The target was a DUF3037 domain-containing protein from Sphingomonas.

Target sequence: MKTLYRYAIIRFCPFAETEEFANIGVIALDLSHGQIDYRIAAKDFPRIERFFGSVGYVAYQGAIDLLRLELGRISEYMLGYAARNGESAFQTIIAPRESTIRFSEPRIAQADMPLLLFIEGLYTRFVRPDGAPAMLSPWNALPPTAR

Starting binder sequence: SVYEELVSISQEFQNAKSKDEKKKAIRDLVKLIKGYKNDEYLFELAFRLLEWMEKDEEVRDFVSEPIKEVLNN

Computed backbone of the complex, before any changes:
Amino acid sequence: MKTLYRYAIIRFCPFAETEEFANIGVIALDLSHGQIDYRIAAKDFPRIERFFGSVGYVAYQGAIDLLRLELGRISEYMLGYAARNGESAFQTIIAPRESTIRFSEPRIAQADMPLLLFIEGLYTRFVRPDGAPAMLSPWNALPPTAR
Amino acid sequence: SVYEELVSISQEFQNAKSKDEKKKAIRDLVKLIKGYKNDEYLFELAFRLLEWMEKDEEVRDFVSEPIKEVLNN
């Protein structure tokens, strides 16, 4: 059974005038179940320092902390809302903003796997494509496990 | 890869036509977890898939014992 997903890539762009960015996470909506989940990189992510330097890395550490809190708060608020209004919730989360955190245009995919595995596949593909072992970030998944 | 095996097992579970087929997918996952306990990342991912299977009320009670077994080893 294939599931229809909306997804976006989460990007870090510390120096807006350069238009350079790094992919630091993914977010997806399971359109069949109205569930949103995400995965973002760890605060300790040396690739960011190598690409943007020390100033950019300090900005990254602040930005990733705020993003984790923001997604966690949205997760709690949106649990019931996302179940009934998943597309609207997704579009609200990824809406353009003036921030070092930017989202890609929304995309669509079909995959024969549950949301948790779909997210891992996206993260590996877009955030860690070199095959380095990905560390699981603390999950602030929008839907809690059924426990 | 272990990720591809996890995807295959999830498909086995989602496409199962009977309770027995769901139980087989759970057993396949438990076997996989036991084979790769030394990879903390893959172990955690596989365990989360097992928790996802536990949401299915038809097999929820069946999954509880495998969860305990995996945690004890």

All structures and effects on binding were computed, and none was tested by experiment.

The first trial put isoleucine in place of Tyr41, aspartate in place of Glu44 and phenylalanine in place of Leu45, all in the binder's third helix, and was predicted to loosen binding greatly. Tyr41 had hydrogen-bonded to the target's Glu120, Leu45 had rested against its Leu117 and Glu120, and Glu44 had no regular partner. Isoleucine cannot form that bond and phenylalanine needs more room, but the variant could not be placed reliably, so the cause remained uncertain. The starting binder remained the working design.

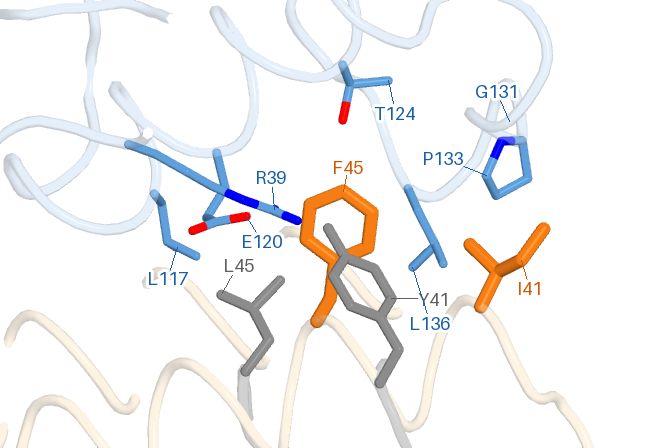
Phenylalanine in place of Leu45 and isoleucine in place of Tyr41 near the target's Leu117, Glu120 and Leu136, with old side chains gray, new ones orange and target residues blue. Here and below, any dashes link polar atoms that lie close in one sampled model; a bond that most other predictions lack is treated as absent in the text.

With asparagine in place of Gln14 in the first helix and isoleucine in place of Glu51 in the third, the binder was expected to grip about as well as before. Gln14 had only grazed the target's Met1 and Asp112 to Pro114, and the shorter amide still brushed Met1 and Asp112. Position 51 made no lasting contact either way, so little seemed to be at stake. Neither substitution was kept.

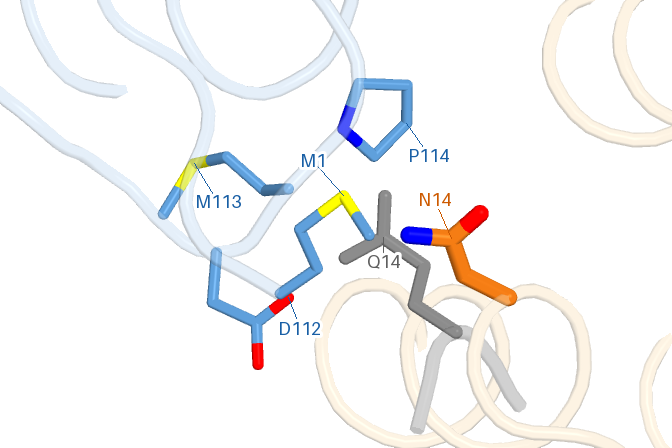
Asparagine in place of Gln14, with the target's Met1, Asp112, Met113 and Pro114.

When glutamate in place of Gln11 was paired with methionine in place of Lys55, predicted binding went down. In the first helix, Gln11 had hydrogen-bonded to the backbone of the target's Asp112. Glutamate lost that bond and set one negative charge beside another, a plausible penalty, while Met55 merely skimmed the target's Gln35. The pair was discarded.

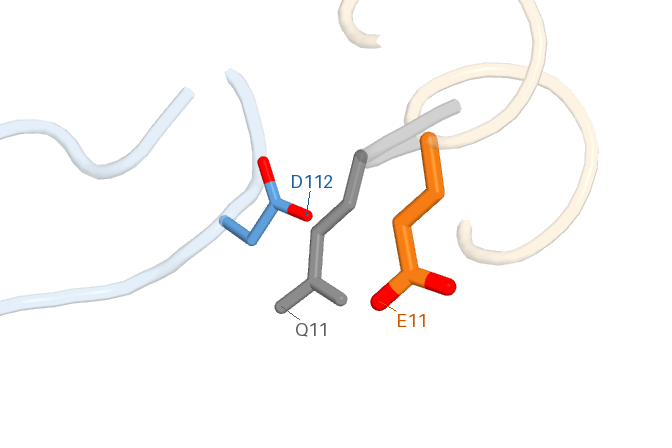
Glutamate in place of Gln11, beside the target's Asp112.

For methionine in place of Gln14, histidine in place of Tyr41 and leucine in place of Glu51, the prediction was improved binding. Met14 settled against the target's Met113, giving nonpolar contact where glutamine had hardly reached. His41 kept the hydrogen bond to the target's Glu120 and traded packing on Leu136 for Pro133, while Leu51 stayed off the interface. The added packing at position 14 may have helped, although no substitution was tested alone. All three entered the working design.

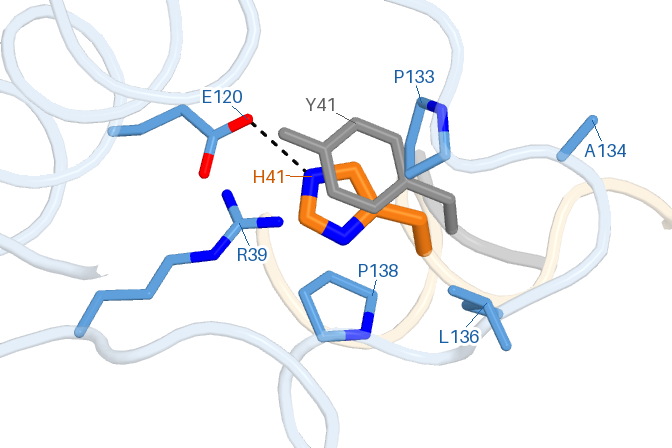
Histidine in place of Tyr41, with the target's Arg39, Glu120, Pro133 and Leu136.

The interface with tryptophan in place of Ser10 and isoleucine in place of Met14 was predicted to be far poorer than that of the working design. The two original first-helix residues had lain against the target's Pro114 and Met113, respectively. A large indole might not fit where serine had, but no dependable model of the complex emerged to show this. Both substitutions were dropped.

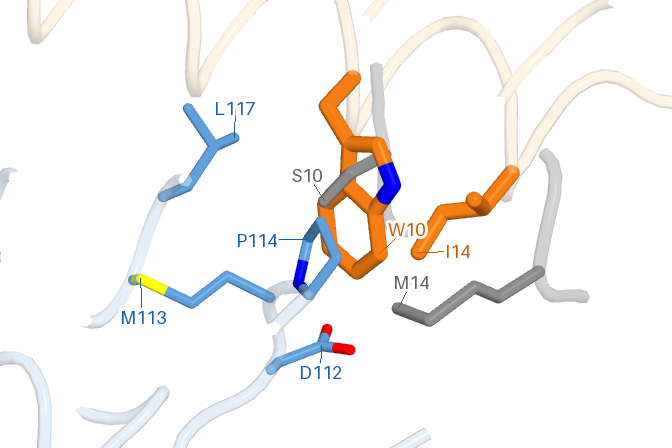
Tryptophan in place of Ser10 and isoleucine in place of Met14, near the target's Met113, Pro114 and Leu117.

Introduced together, histidine in place of Arg48 and methionine in place of Lys55 were a large setback for modeled binding. From the third helix, Arg48 had formed a salt bridge with the target's Asp37 and leaned on Leu116. Histidine lost the bridge and scarcely reached Leu116, while position 55 stayed clear of the target. These contacts did not establish whether the lost bridge, the new ring or the methionine was responsible, and the working design stood.

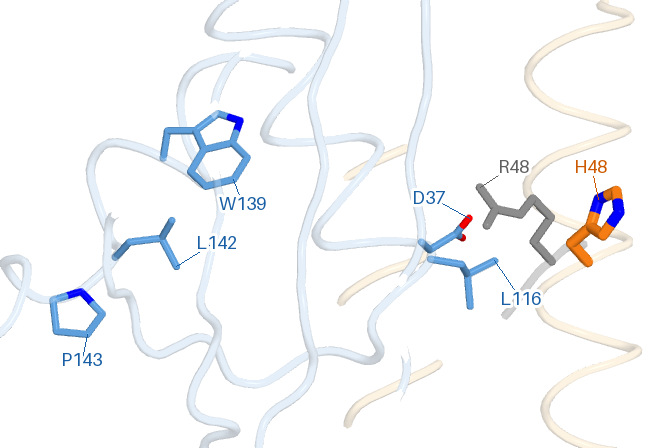
Histidine in place of Arg48, with the target's Asp37, Leu116 and Trp139.

Engineered into the working design, valine in place of Leu45 and tryptophan in place of Arg48 sharply loosened predicted binding. The shorter valine still met the target's Glu120 but no longer Leu117. Trp48 gave up the target's Asp37 and Leu116 for Trp139 and Arg147. These new contacts apparently could not make up for the lost ones, and the variant was set aside.

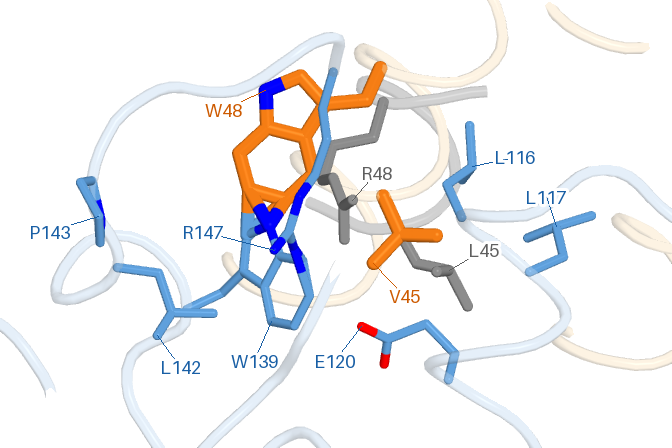
Tryptophan in place of Arg48 and valine in place of Leu45, with the target's Leu116, Leu117, Glu120, Trp139 and Arg147.

With histidine in place of Asn15 and arginine in place of Glu54, the binder was predicted to grip the target better. In the first helix, His15 retained asparagine's hydrogen bond to the backbone of the target's Met1 and added one to Asp112, whose acidic side chain suits a donor. Arg54, in the third helix, had no consistent partner, while the binder's His41 gained a hydrogen bond to the target's Arg39 and packing on Glu120. The richer hydrogen bonding offered a likely explanation, and both substitutions were carried forward.

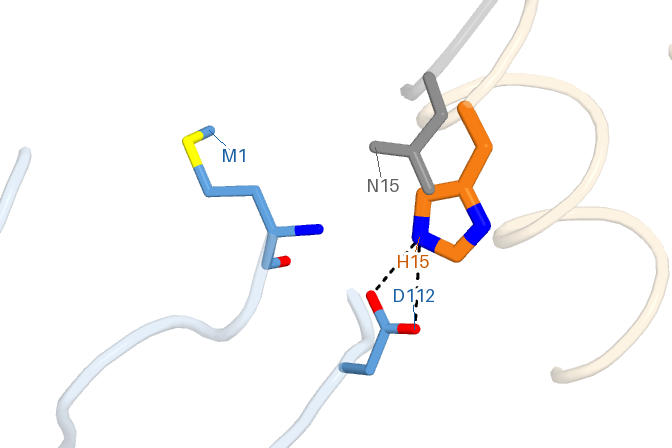
Histidine in place of Asn15, with the target's Met1 and Asp112.

With proline in place of Tyr3, phenylalanine in place of Leu6 and glutamate in place of His41, computed binding fell. Near the start of the first helix, Tyr3 had hydrogen-bonded to the backbone of the target's Leu117 and covered Leu117, Glu120, Gly121 and Pro138. Proline kept none of this, although Phe6 preserved leucine's contact with Leu117. Glu41 exchanged histidine's hydrogen bonds for salt bridges to the target's Arg39 and Arg128, which seemingly did not offset the losses. None was retained.

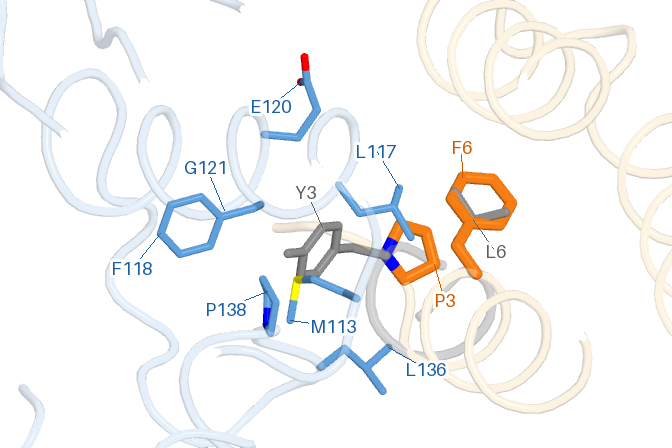
Proline in place of Tyr3 and phenylalanine in place of Leu6, with the target's Leu117, Glu120, Gly121 and Pro138.

The forecast for arginine in place of Tyr3 and leucine in place of Val7 was poorer binding. Arg3 formed a salt bridge with the target's Glu120 but abandoned tyrosine's broad packing. Leu7 kept valine's contact with the target's Met113 and also reached Pro138. An exposed charge pair was probably a poor trade for covering nonpolar surface, and the working design was unchanged.

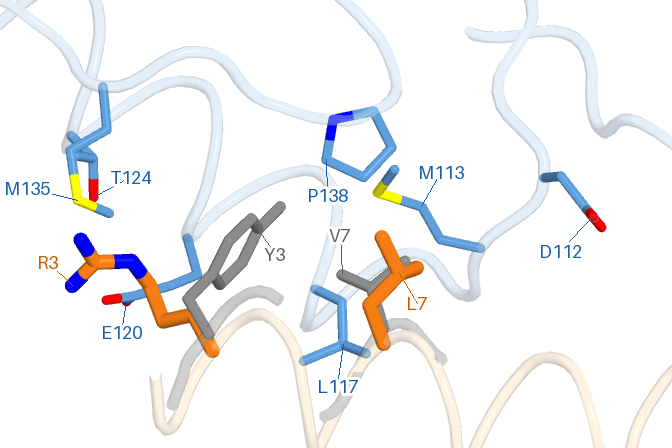
Arginine in place of Tyr3 and leucine in place of Val7, with the target's Met113, Leu117, Glu120 and Pro138.

With arginine in place of Glu4, methionine in place of Leu45 and isoleucine in place of Leu49, the modeled interface was worse than the working design's. Position 4 remained away from the target and Ile49 still met its Leu116 and Leu117, but Met45 lost Leu117. The binder also shifted, parting its Met14 from the target's Pro114 and its Trp52 from Leu116. Side-chain shape in the third helix thus seemed to matter even among hydrophobic residues. The set was rejected.

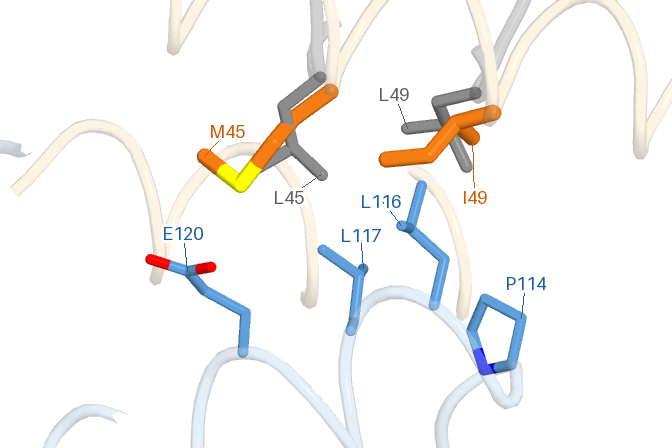
Methionine in place of Leu45 and isoleucine in place of Leu49, with the target's Leu116, Leu117 and Glu120.

Aspartate in place of Tyr3 together with valine in place of Leu6 was a major setback for predicted binding. Val6 still touched the target's Leu117, but Asp3 held none of tyrosine's contacts, and the binder's Val7 and His41 lost contacts too. A short acid would be ill suited to a largely nonpolar patch bordered by the target's Glu120. Neither substitution was adopted.

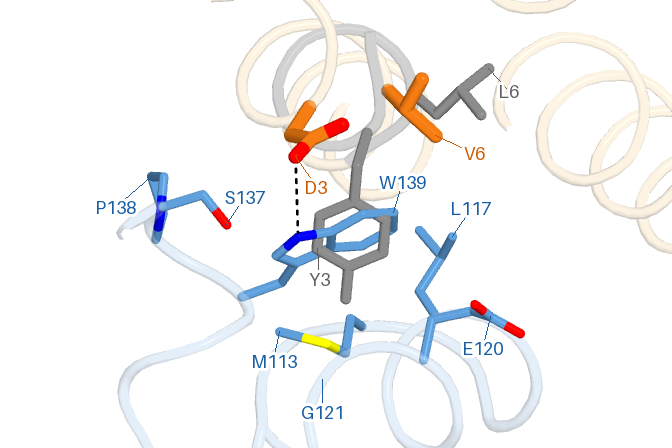
Aspartate in place of Tyr3 and valine in place of Leu6, with the target's Leu117, Glu120, Gly121 and Pro138.

Built into the working design, glutamine in place of Glu4 and glutamine in place of Arg48 were predicted to leave binding about the same. Position 4 again had no partner. Gln48 lacked the salt bridge to the target's Asp37 and only brushed Leu116, much as histidine had. The bridge therefore appeared dispensable, and the earlier losses with histidine and tryptophan may have reflected their rigid rings or the accompanying substitutions. The working design was retained.

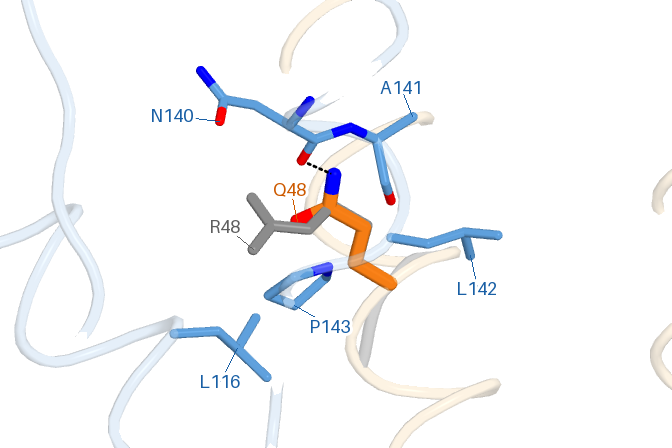
Glutamine in place of Arg48 near the target's Leu116 and Leu142, with the old binder superimposed on the new pose.

With arginine in place of Glu4 and glycine in place of Leu45, the binder was expected to hold the target less well. Arg4 found no partner, and glycine, which has no side chain and tends to destabilize helices, gave up the packing on the target's Leu117 and Glu120. The binder moved, and its His41 lost the hydrogen bonds to the target's Arg39 and Glu120, suggesting that Leu45 helped seat the third helix. The pair was not kept.

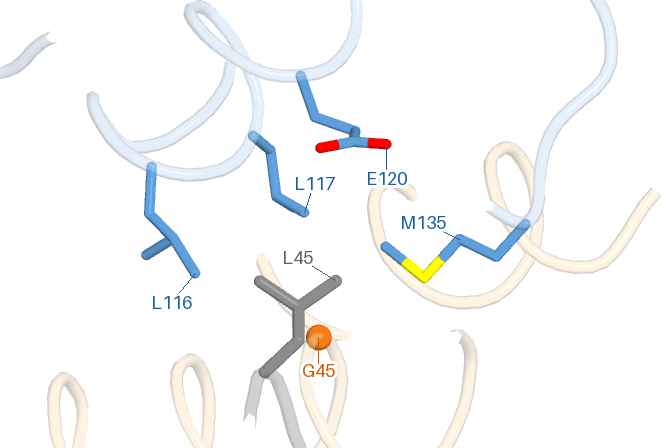
Glycine in place of Leu45, with the target's Leu116, Leu117, Glu120 and Met135.

With leucine in place of Tyr3, glycine in place of Glu4 and asparagine in place of Leu42, predicted binding stayed roughly level. Leu3 lost the backbone hydrogen bond but packed against the target's Leu117, Glu120 and Met135. Gly4 grazed Met135, and position 42 stayed out of contact. Set beside proline, arginine and aspartate, this suggested that nonpolar coverage mattered more at position 3 than the tyrosine hydroxyl. The working design stayed as it was.

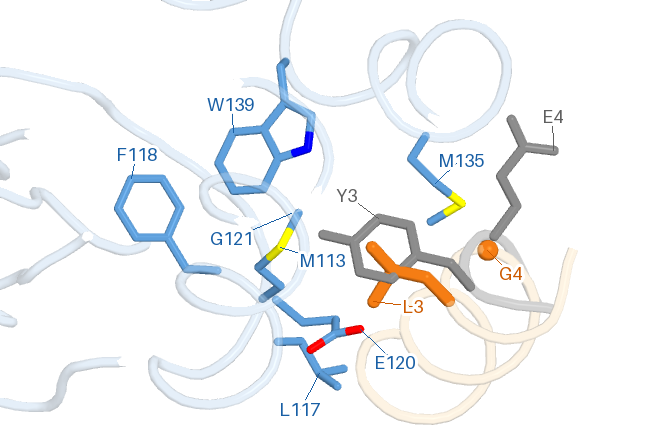
Leucine in place of Tyr3 and glycine in place of Glu4, with the target's Leu117, Glu120 and Met135.

For asparagine in place of His15, alanine in place of Trp52 and proline in place of Glu57, the prediction was much poorer binding. Asn15 made neither of histidine's hydrogen bonds to the target's Met1 and Asp112. Ala52 lost the third-helix tryptophan's packing on the target's Pro114 and Leu116, while position 57, in a loop, remained uninvolved. Weakening both a polar and a hydrophobic anchor probably accounted for the drop, and all three were discarded.

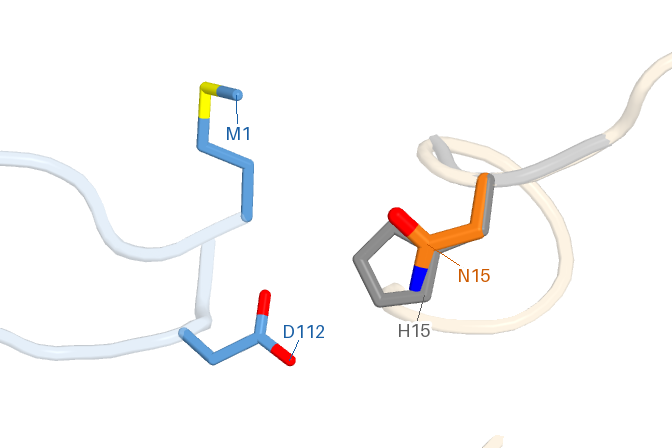
Asparagine in place of His15 near the target's Met1 and Asp112, with the old binder superimposed on the new pose.

The interface with phenylalanine in place of Leu6 and glutamate in place of Gln11 was computed to be far weaker than the working design's. Phe6 still lay against the target's Leu117, whereas Glu11 lost both the hydrogen bond and the packing at the target's Asp112 and again brought like charges together. Repulsion fitted both glutamate trials, although the bulkier Phe6 may have contributed. Neither was carried forward.

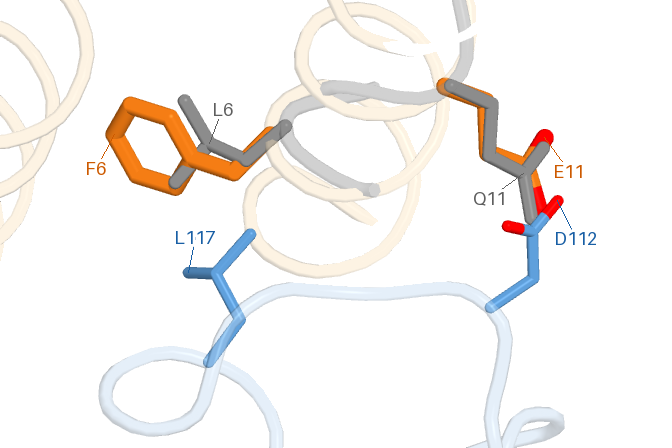
Glutamate in place of Gln11 and phenylalanine in place of Leu6, with the target's Asp112 and Leu117.

Introduced into the first helix, proline in place of Tyr3, glutamine in place of Glu4 and valine in place of Ser10 were a severe setback for expected binding. Pro3 and Gln4 made no stable contact. Val10 added the target's Leu117 to serine's contact with Pro114, but the binder shifted, and its Leu6, Val7 and Gln11 all lost their packing. Removing the tyrosine and enlarging position 10 may together have unseated the helix. The variant was dropped.

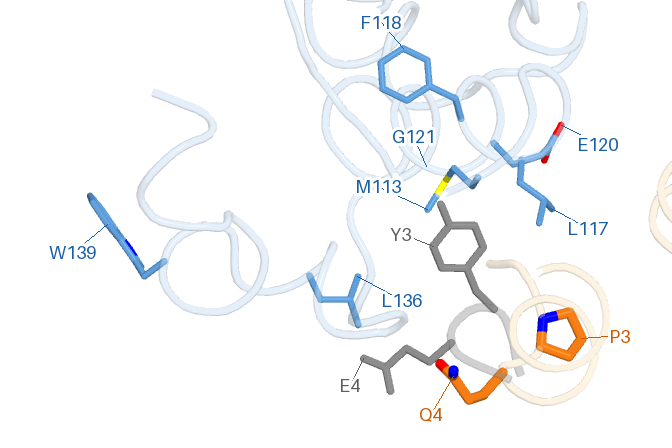
Proline in place of Tyr3 and glutamine in place of Glu4, with the target's Leu117, Glu120 and Gly121.

Placed in the working design, lysine in place of Leu6 and phenylalanine in place of Ser10 were predicted to loosen binding drastically. The original residues had rested on the target's Leu117 and Pro114, respectively. A charge against nonpolar surface and a ring in a serine-sized space could each be costly, but the binder's position was too uncertain to tell. Both were rejected.

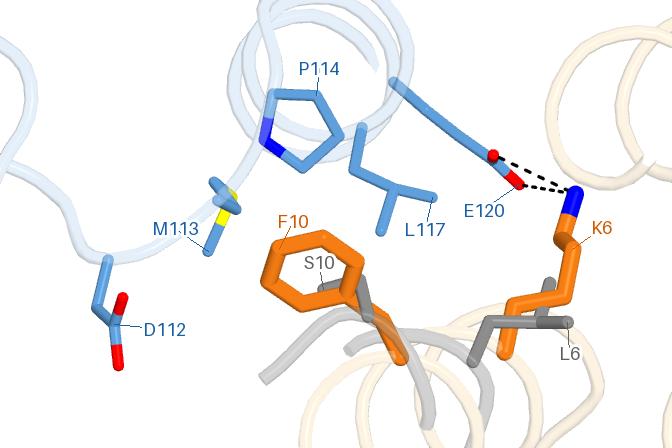
Phenylalanine in place of Ser10 and lysine in place of Leu6, with the target's Pro114 and Leu117.

The best design overall therefore carried methionine in place of Gln14, histidine in place of Asn15, histidine in place of Tyr41, leucine in place of Glu51 and arginine in place of Glu54. Its interface was modeled with confidence, and it was predicted to bind far better than the starting binder.

Final binder sequence: SVYEELVSISQEFMHAKSKDEKKKAIRDLVKLIKGYKNDEHLFELAFRLLLWMRKDEEVRDFVSEPIKEVLNN

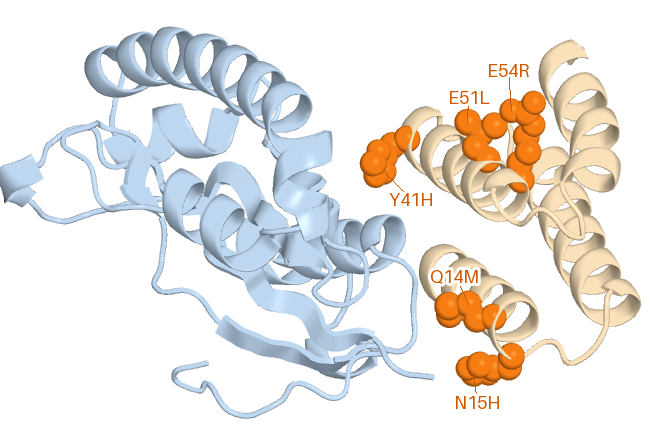
The whole final complex, with the target pale blue, the binder pale orange and the side chains that differ from the start as orange spheres.

The predictions favored a binder whose first and third helices covered the target's nonpolar Met113, Pro114, Leu116 and Leu117. That called for a sizeable hydrophobic residue at binder position 3 (tyrosine or leucine), leucines at 6, 45 and 49, valine at 7, a small serine at 10, methionine at 14 and tryptophan at 52. Around this patch they favored hydrogen-bonding side chains: Gln11 and His15 toward the target's Asp112, His15 also toward Met1, and His41 toward Arg39 and Glu120. Binder position 48 accepted a flexible polar residue, arginine or glutamine, while 51 and 54 had no evident role at the interface.

The predictions disfavored proline or a charge at binder position 3, an acid at 11, larger residues at 10, rings at 48, and every tested replacement of Leu6 or Leu45. Because substitutions always came in groups, these preferences were inferences, strongest where they recurred. Across the trials, new salt bridges never made up for lost hydrophobic packing in the models.